# Tuning a minibinder against a DUF4440 protein

The target was a DUF4440 domain-containing protein from Actinomycetes.

Target sequence: MDTETGTRTHAADLEAIRAVVATVERSQQRKDPDAFLALFRPDAVWTTAHGKVLIGLDAISAFTRTVLPAADWSGQVTYEVAHVLFIRPDVAAVKIRQRYLAPDEESEGAPLYVMSRDDDGRWLLTAGQNTEVVES

Starting minibinder: MSRKELYKRIFEEITKRLMENLEDLEDPDVWERVIREVKGMFGEAPLEFVIEVFRQALGDFYRA

In silico complex, binder last:
């Protein structure tokens, strides 16, 4: 009889997924490319909020290491996990509310991350698509 | 024009030019050209201010 069915597997995985997102947040706030890039599968695919398409960790790394140090955050960027959809036990779609807050400026992104769990139990960024939330 | 309004206009012009150059955003020659073009449009703005807004717009483009 299998006693591992049900909610236990999601609870541990949810904690791990939230920890990965917290690491993304910290890496962006500190402009730390090594911390950010360590979260990726080698074959990950990524698109930034304005449509820069990056296929594979080599492309993601080259773009990150060039652009992130040159960028300047006048405020603080935060990432809140809004929803986690388990597509499979080891594959999740993660909806995030991304906010940028500065004294005279604020903006919001709505990234979707696809994350997958490897054989060692680590949840990794597998695909990502950010979308700028536009005021009207 | 207020400083806030000037910031927004400069930010918009930088963003447009970064969009036009998505394939080459890693190229510092592209950055220099965008800064120069936008500075030319806003002669009243100090160069340091245009560069500051550029770096913020670039961060917005990178935001994961």
């Amino acid at each position: 009889m299998d006693t591992e069915t049900g909610t236990r597997t999601h609870a541990a995985d949810l904690e791990a997924i939230r920890a990965v997102v917290a690491t993304v947040e910290r890496s962006q706030q500190r402009k730390d490319p090594d911390a950010f890039l360590a979260l990726f599968r080698p074959d990950a695919v990524w698109t930034t909020a304005h449509g820069k398409v990056l296929i594979g960790l080599d492309a993601i790394s080259a773009f990150t290491r060039t652009v992130l140090p040159a960028a300047d955050w006048s405020g603080q960027v935060t990432y809140e996990v809004a929803h986690v959809l388990f597509i499979r036990p080891d594959v999740a779609a993660v909806k995030i509310r991304q906010r940028y807050l500065a004294p005279d400026e604020e903006s919001e992104g709505a990234p979707l991350y696809v994350m997958s769990r490897d054989d060692d139990g680590r949840w990794l960024l597998t695909a990502g698509q950010n979308t700028e939330v536009v005021e009207s | 024009m207020s400083r806030k309004e000037l910031y927004k206009r400069i930010f918009e012009e930088i963003t447009k030019r970064l969009m036009e150059n998505l394939e080459d955003l890693e190229d510092p020659d592209v950055w220099e050209r965008v800064i120069r073009e936008v500075k030319g449009m806003f002669g009243e703005a100090p160069l340091e201010f245009v560069i500051e807004v550029f770096r913020q717009a670039l961060g917005d483009f990178y935001r994961a």

Every structure and every shift in binding described here was computed rather than measured.

## 1. Y62->N

With Y62->N in place, the target was predicted to be engaged far worse than by the starting design. Binder Y62, on helix 3, had nestled against target F36, F63, V67 and L68 and hydrogen-bonded to T64. Asparagine was probably too small and polar for this greasy patch, and the mutant could not be placed reliably.

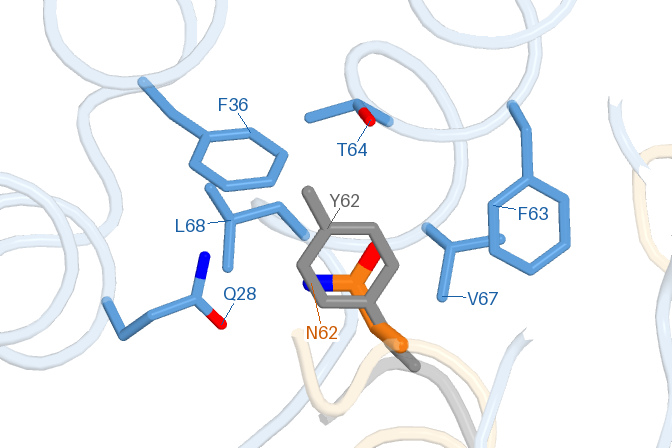
Y62->N near target F36, F63, V67 and L68, with the old side chain gray, the new one orange and target residues blue. Here and below, any dashes link polar atoms that lie close in one sampled model; the text counts only contacts that most of the models share.

## 2. W31->A and A64->E

When it came to W31->A with A64->E, predicted binding got far worse. Binder W31, on helix 2, had rested against target T66 and A70, and the terminal A64 against target F36 and W46. No convincing complex emerged. Removing a large ring or putting a charge among aromatics could each have been responsible.

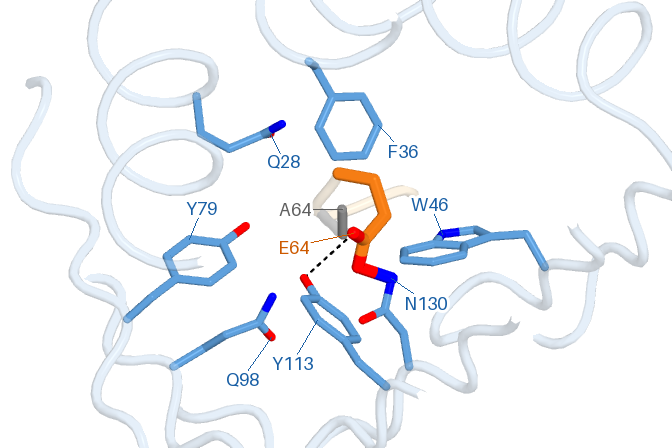
A64->E near target F36, W46 and Y113.

## 3. Y62->I and R63->H

Introducing Y62->I and R63->H brought a steep decline in predicted binding. In the binder's tail, R63 had lain along target W73, hydrogen-bonded to Q98 and formed a salt bridge with E132. Histidine lacks that reach, and isoleucine lacks tyrosine's ring. The mutant's placement was uncertain, and the blame could not be divided.

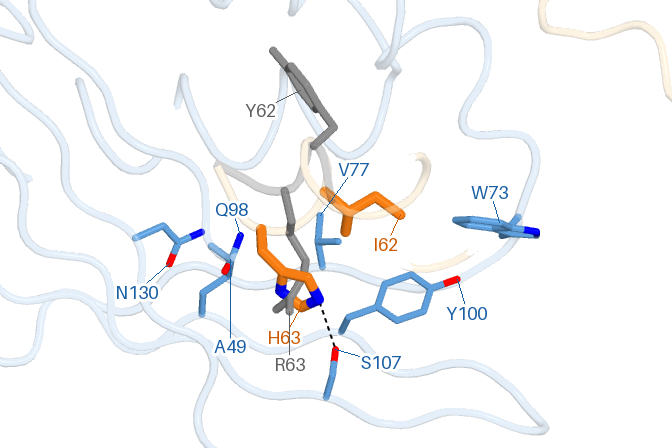
Y62->I and R63->H, with target W73, V77 and Q98.

## 4. A64->G

Once A64->G was introduced, predicted binding improved greatly, making this the best design so far. The binder's last residue gave up touching target F36 and W46 but kept its backbone hydrogen bond to Y113. Binder D60 and R63 gained backbone hydrogen bonds to target H50 and A49, respectively. Small, flexible glycine may have let the tail settle more comfortably.

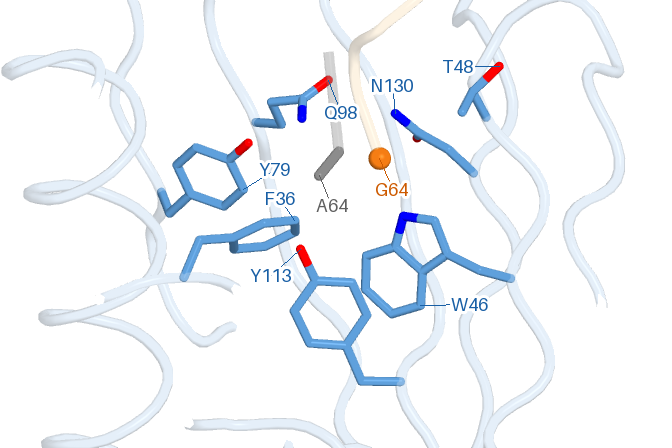
A64->G near target F36, W46 and Y113.

## 5. E26->N

Under E26->N, modelled binding was far worse than for the A64->G design. Binder E26, in the loop after helix 1, had formed a salt bridge with target K52 and leaned on F63 and T66. Asparagine kept only T66, suggesting that the negative charge or the F63 contact mattered.

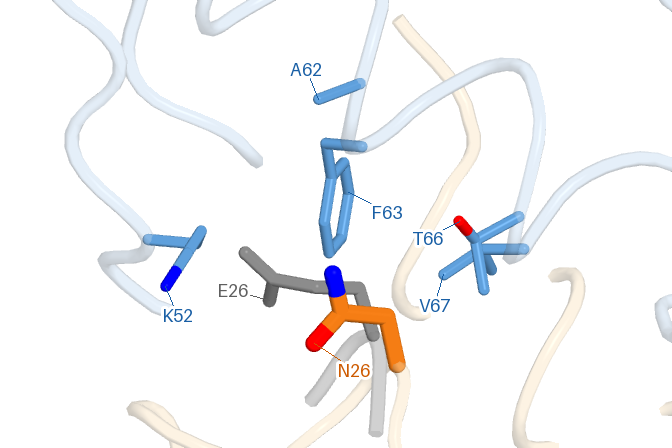
E26->N near target K52, F63 and T66.

## 6. E26->N and R63->Y

Put simply, E26->N with R63->Y was predicted to make the binder stick far less tightly than the best design so far. Tyrosine replaced an arginine that had contacted target W73 and Q98, and no dependable bound arrangement appeared. Because E26->N was already costly alone, the tyrosine's share was unclear.

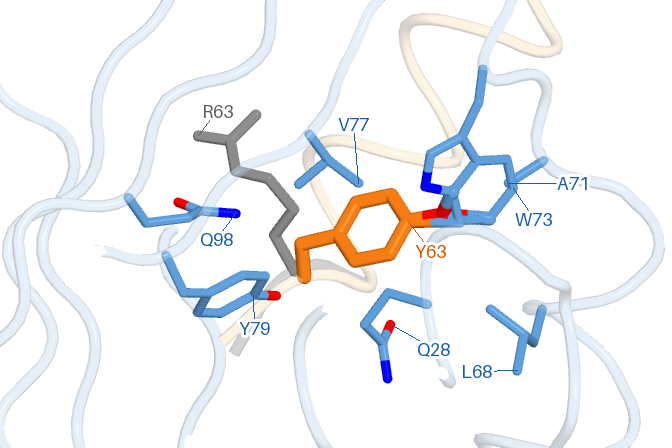
R63->Y near target Q28, L68, W73 and Q98.

## 7. W31->Y

With W31->Y in place, predicted engagement was worse than for the best design so far. The binder's tryptophan had spanned T66, V67 and A70 on a target helix. Tyrosine reached only T66, which binder E26 stopped touching. The smaller ring apparently covered too little of this surface.

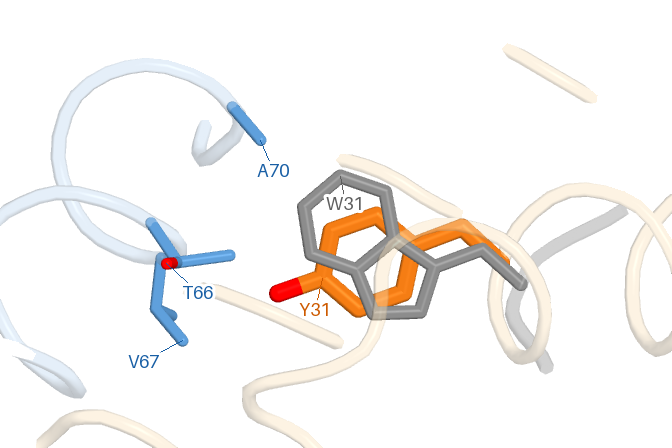
W31->Y beside target T66, V67 and A70.

## 8. F11->R

When it came to F11->R, predicted binding got better, and the substitution joined A64->G in the best design so far. Binder F11, on helix 1, had made no lasting target contact, whereas arginine formed a salt bridge with target E105. A polar side chain plausibly suited this acidic neighbourhood better.

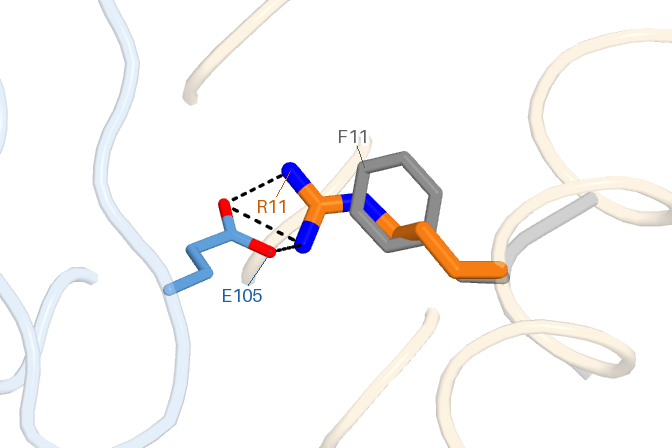
F11->R beside target E105.

## 9. R11->H

Introducing R11->H gave essentially no shift in predicted binding, so arginine stayed. Histidine only grazed target E105. The salt bridge therefore seemed dispensable, and the previous gain may have owed more to replacing phenylalanine with something polar.

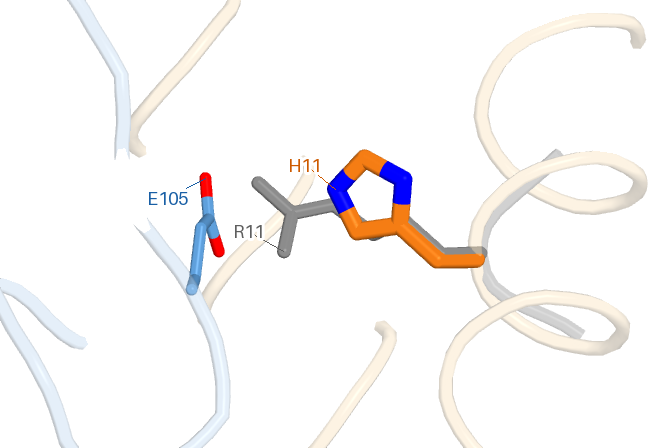
R11->H beside target E105.

## 10. Y62->K

Once Y62->K was introduced into the best design so far, predicted binding weakened sharply. The binder's tyrosine had sat against target Q28, F63, T64, V67 and L68. Charged, flexible lysine was probably a poor match for this largely hydrophobic site, and the mutant found no trustworthy position on the target.

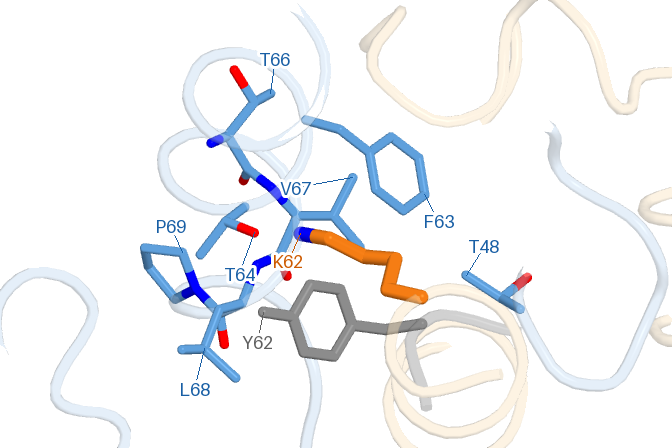
Y62->K, laid onto the earlier design's pose, near target F63, T64, V67 and L68.

## 11. L22->W and G59->V

Under L22->W and G59->V, computed binding was far worse than for the best design so far. Binder loop residue L22 had fitted against target G51 and K52, with a backbone hydrogen bond to K52, but tryptophan merely brushed them. On helix 3, the new valine pressed against target D72 and W73. Binder L25 also lost contact with target F63. Added bulk at either position may have disturbed the fit.

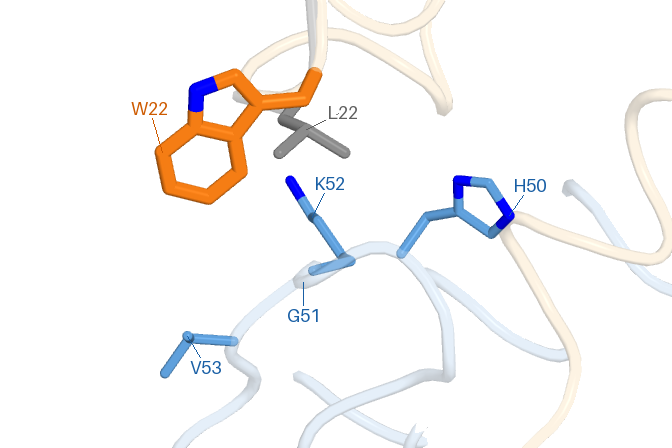
L22->W near target G51, K52 and V53.

## 12. F61->N and R63->Y

Put simply, F61->N with R63->Y left a far weaker predicted grip than that of the best design so far. The binder's asparagine stayed against target H50 and added hydrogen bonds to H50 and A49. The tyrosine kept target W73 but traded Q98 and Y100 for Q28, F36 and L68, losing arginine's backbone bond to A49. The new contacts evidently did not compensate, though neither substitution was tested alone.

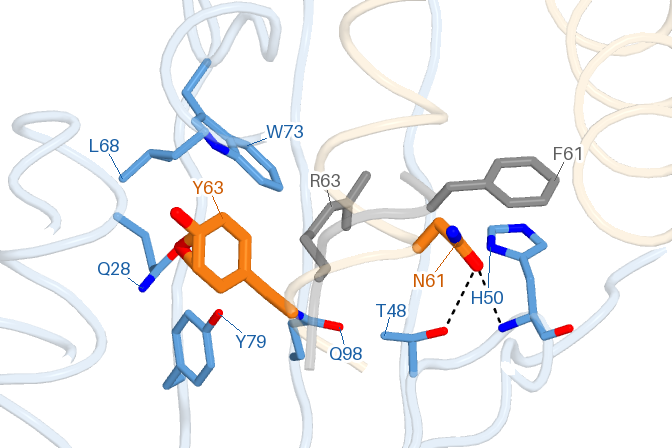
F61->N and R63->Y near target T48, H50, W73 and Q98.

## 13. G59->A

With G59->A in place, the target was predicted to be engaged about as well as by the best design so far, which kept glycine. Alanine made firmer contact with target W73, while binder Y62 switched its hydrogen bond from target T64 to Q28. There seemed to be room for a methyl group, but no reward.

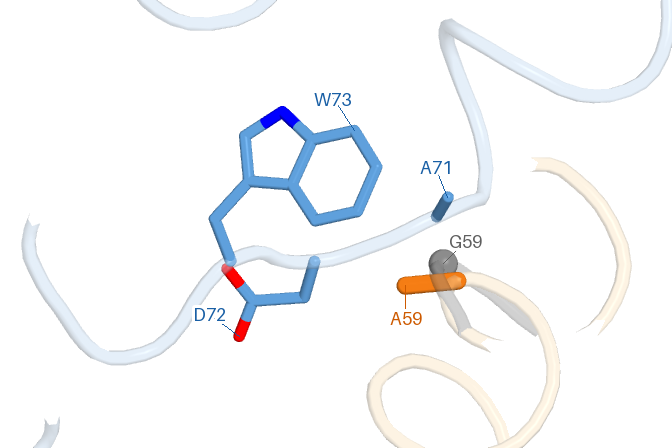
G59->A near target A71, D72 and W73.

## 14. M19->Q and E26->D

When it came to M19->Q with E26->D, predicted binding got better, and both entered the best design so far. On binder helix 1, methionine's contact with target H50 became a hydrogen bond from glutamine to the H50 backbone. Aspartate lost the salt bridge to target K52 but, unlike asparagine, retained the negative charge and touched F63 as well as T66. Either substitution could have supplied the gain.

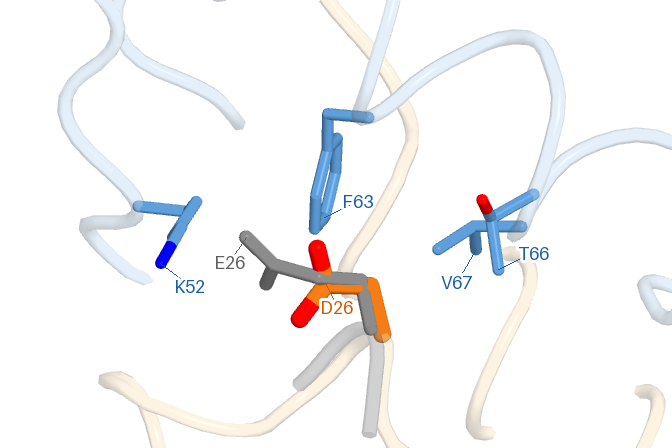
E26->D near target K52, F63 and T66.

## 15. G59->A

Introducing G59->A into this updated design produced no real shift in predicted binding, and glycine stayed. Alanine now met target A71 as well as W73, and binder Y62 again exchanged target T64 for Q28 as its hydrogen-bond partner. That particular T64 bond appeared replaceable.

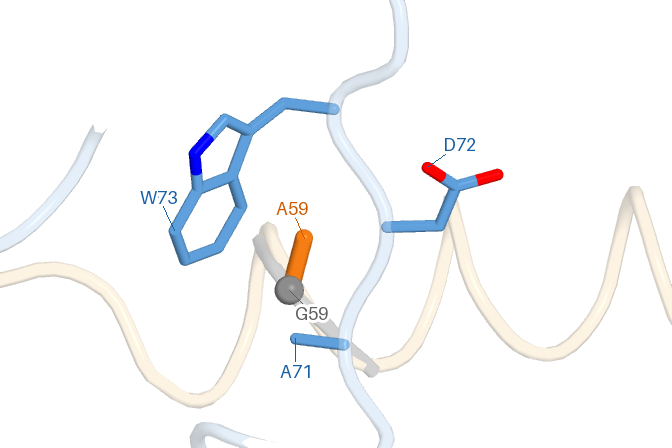
G59->A beside target A71, D72 and W73.

## 16. R55->A

Once R55->A was introduced, predicted binding stayed about the same, and the substitution was not kept. On binder helix 3, arginine had hydrogen-bonded to the backbone of target A70 but sat near the target's positive K31. Alanine removed both interactions while preserving the backbone bond to target D72, so loss and relief may have cancelled. Binder R11 also lost its salt bridge to target E105.

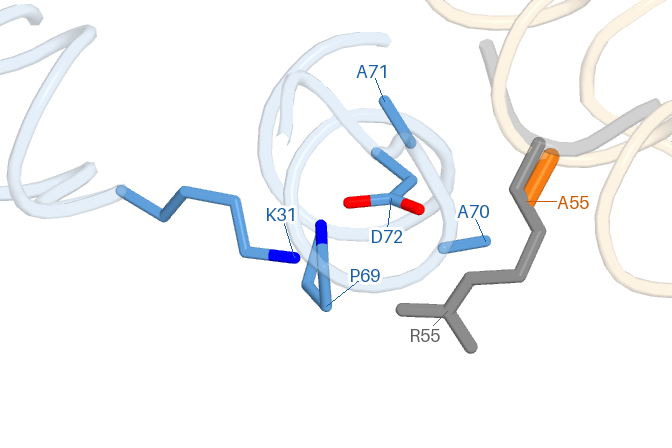
R55->A near target K31, A70 and D72.

## 17. D24->N

Under D24->N, predicted binding was essentially unaffected, so aspartate remained. This binder loop residue had no stable target contact, and asparagine only skimmed target K52. Its charge probably mattered little at the fringe of the interface.

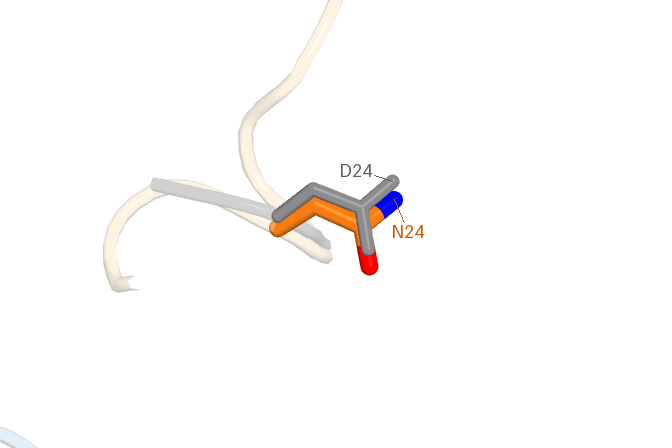
D24->N, with no target residue close enough to be drawn.

## The final design

The best design overall carried F11->R, M19->Q, E26->D and A64->G. It was predicted to bind far better than the start, with a confidently modelled interface.

Final sequence: MSRKELYKRIREEITKRLQENLEDLDDPDVWERVIREVKGMFGEAPLEFVIEVFRQALGDFYRG

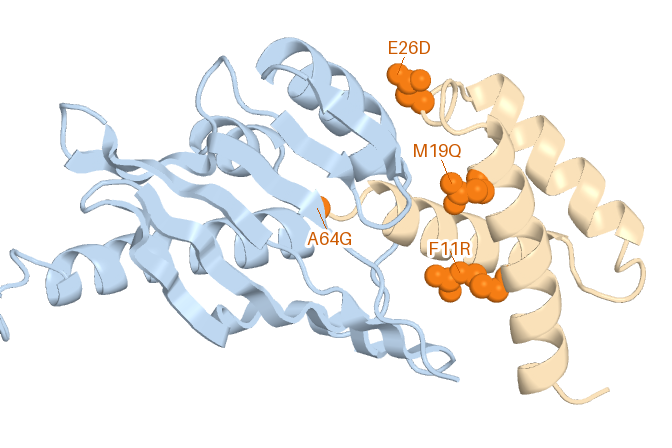
The final complex, with the target pale blue, the binder pale orange and side chains that differ from the start as orange spheres.

## What this target wants from a binder

The predictions favored an interface anchored by the binder's C-terminal end: aromatic Y62 against target F63, V67 and L68, long R63 along target W73 and Q98, and tiny G64 bonded through its backbone to target Y113. Every mutant that replaced binder Y62 or R63 fared far worse, although R63 was never changed alone.

Elsewhere on the binder, they favored a broad tryptophan at 31, an acidic residue at 26 and arginine or histidine at 11. Glutamine at 19 did well alongside aspartate at 26, while positions 24, 55 and 59 tolerated the single substitutions tried.

The choices to avoid were asparagine or lysine at binder position 62, asparagine at 26, a smaller side chain at 31, and added bulk at 22 and 59 together.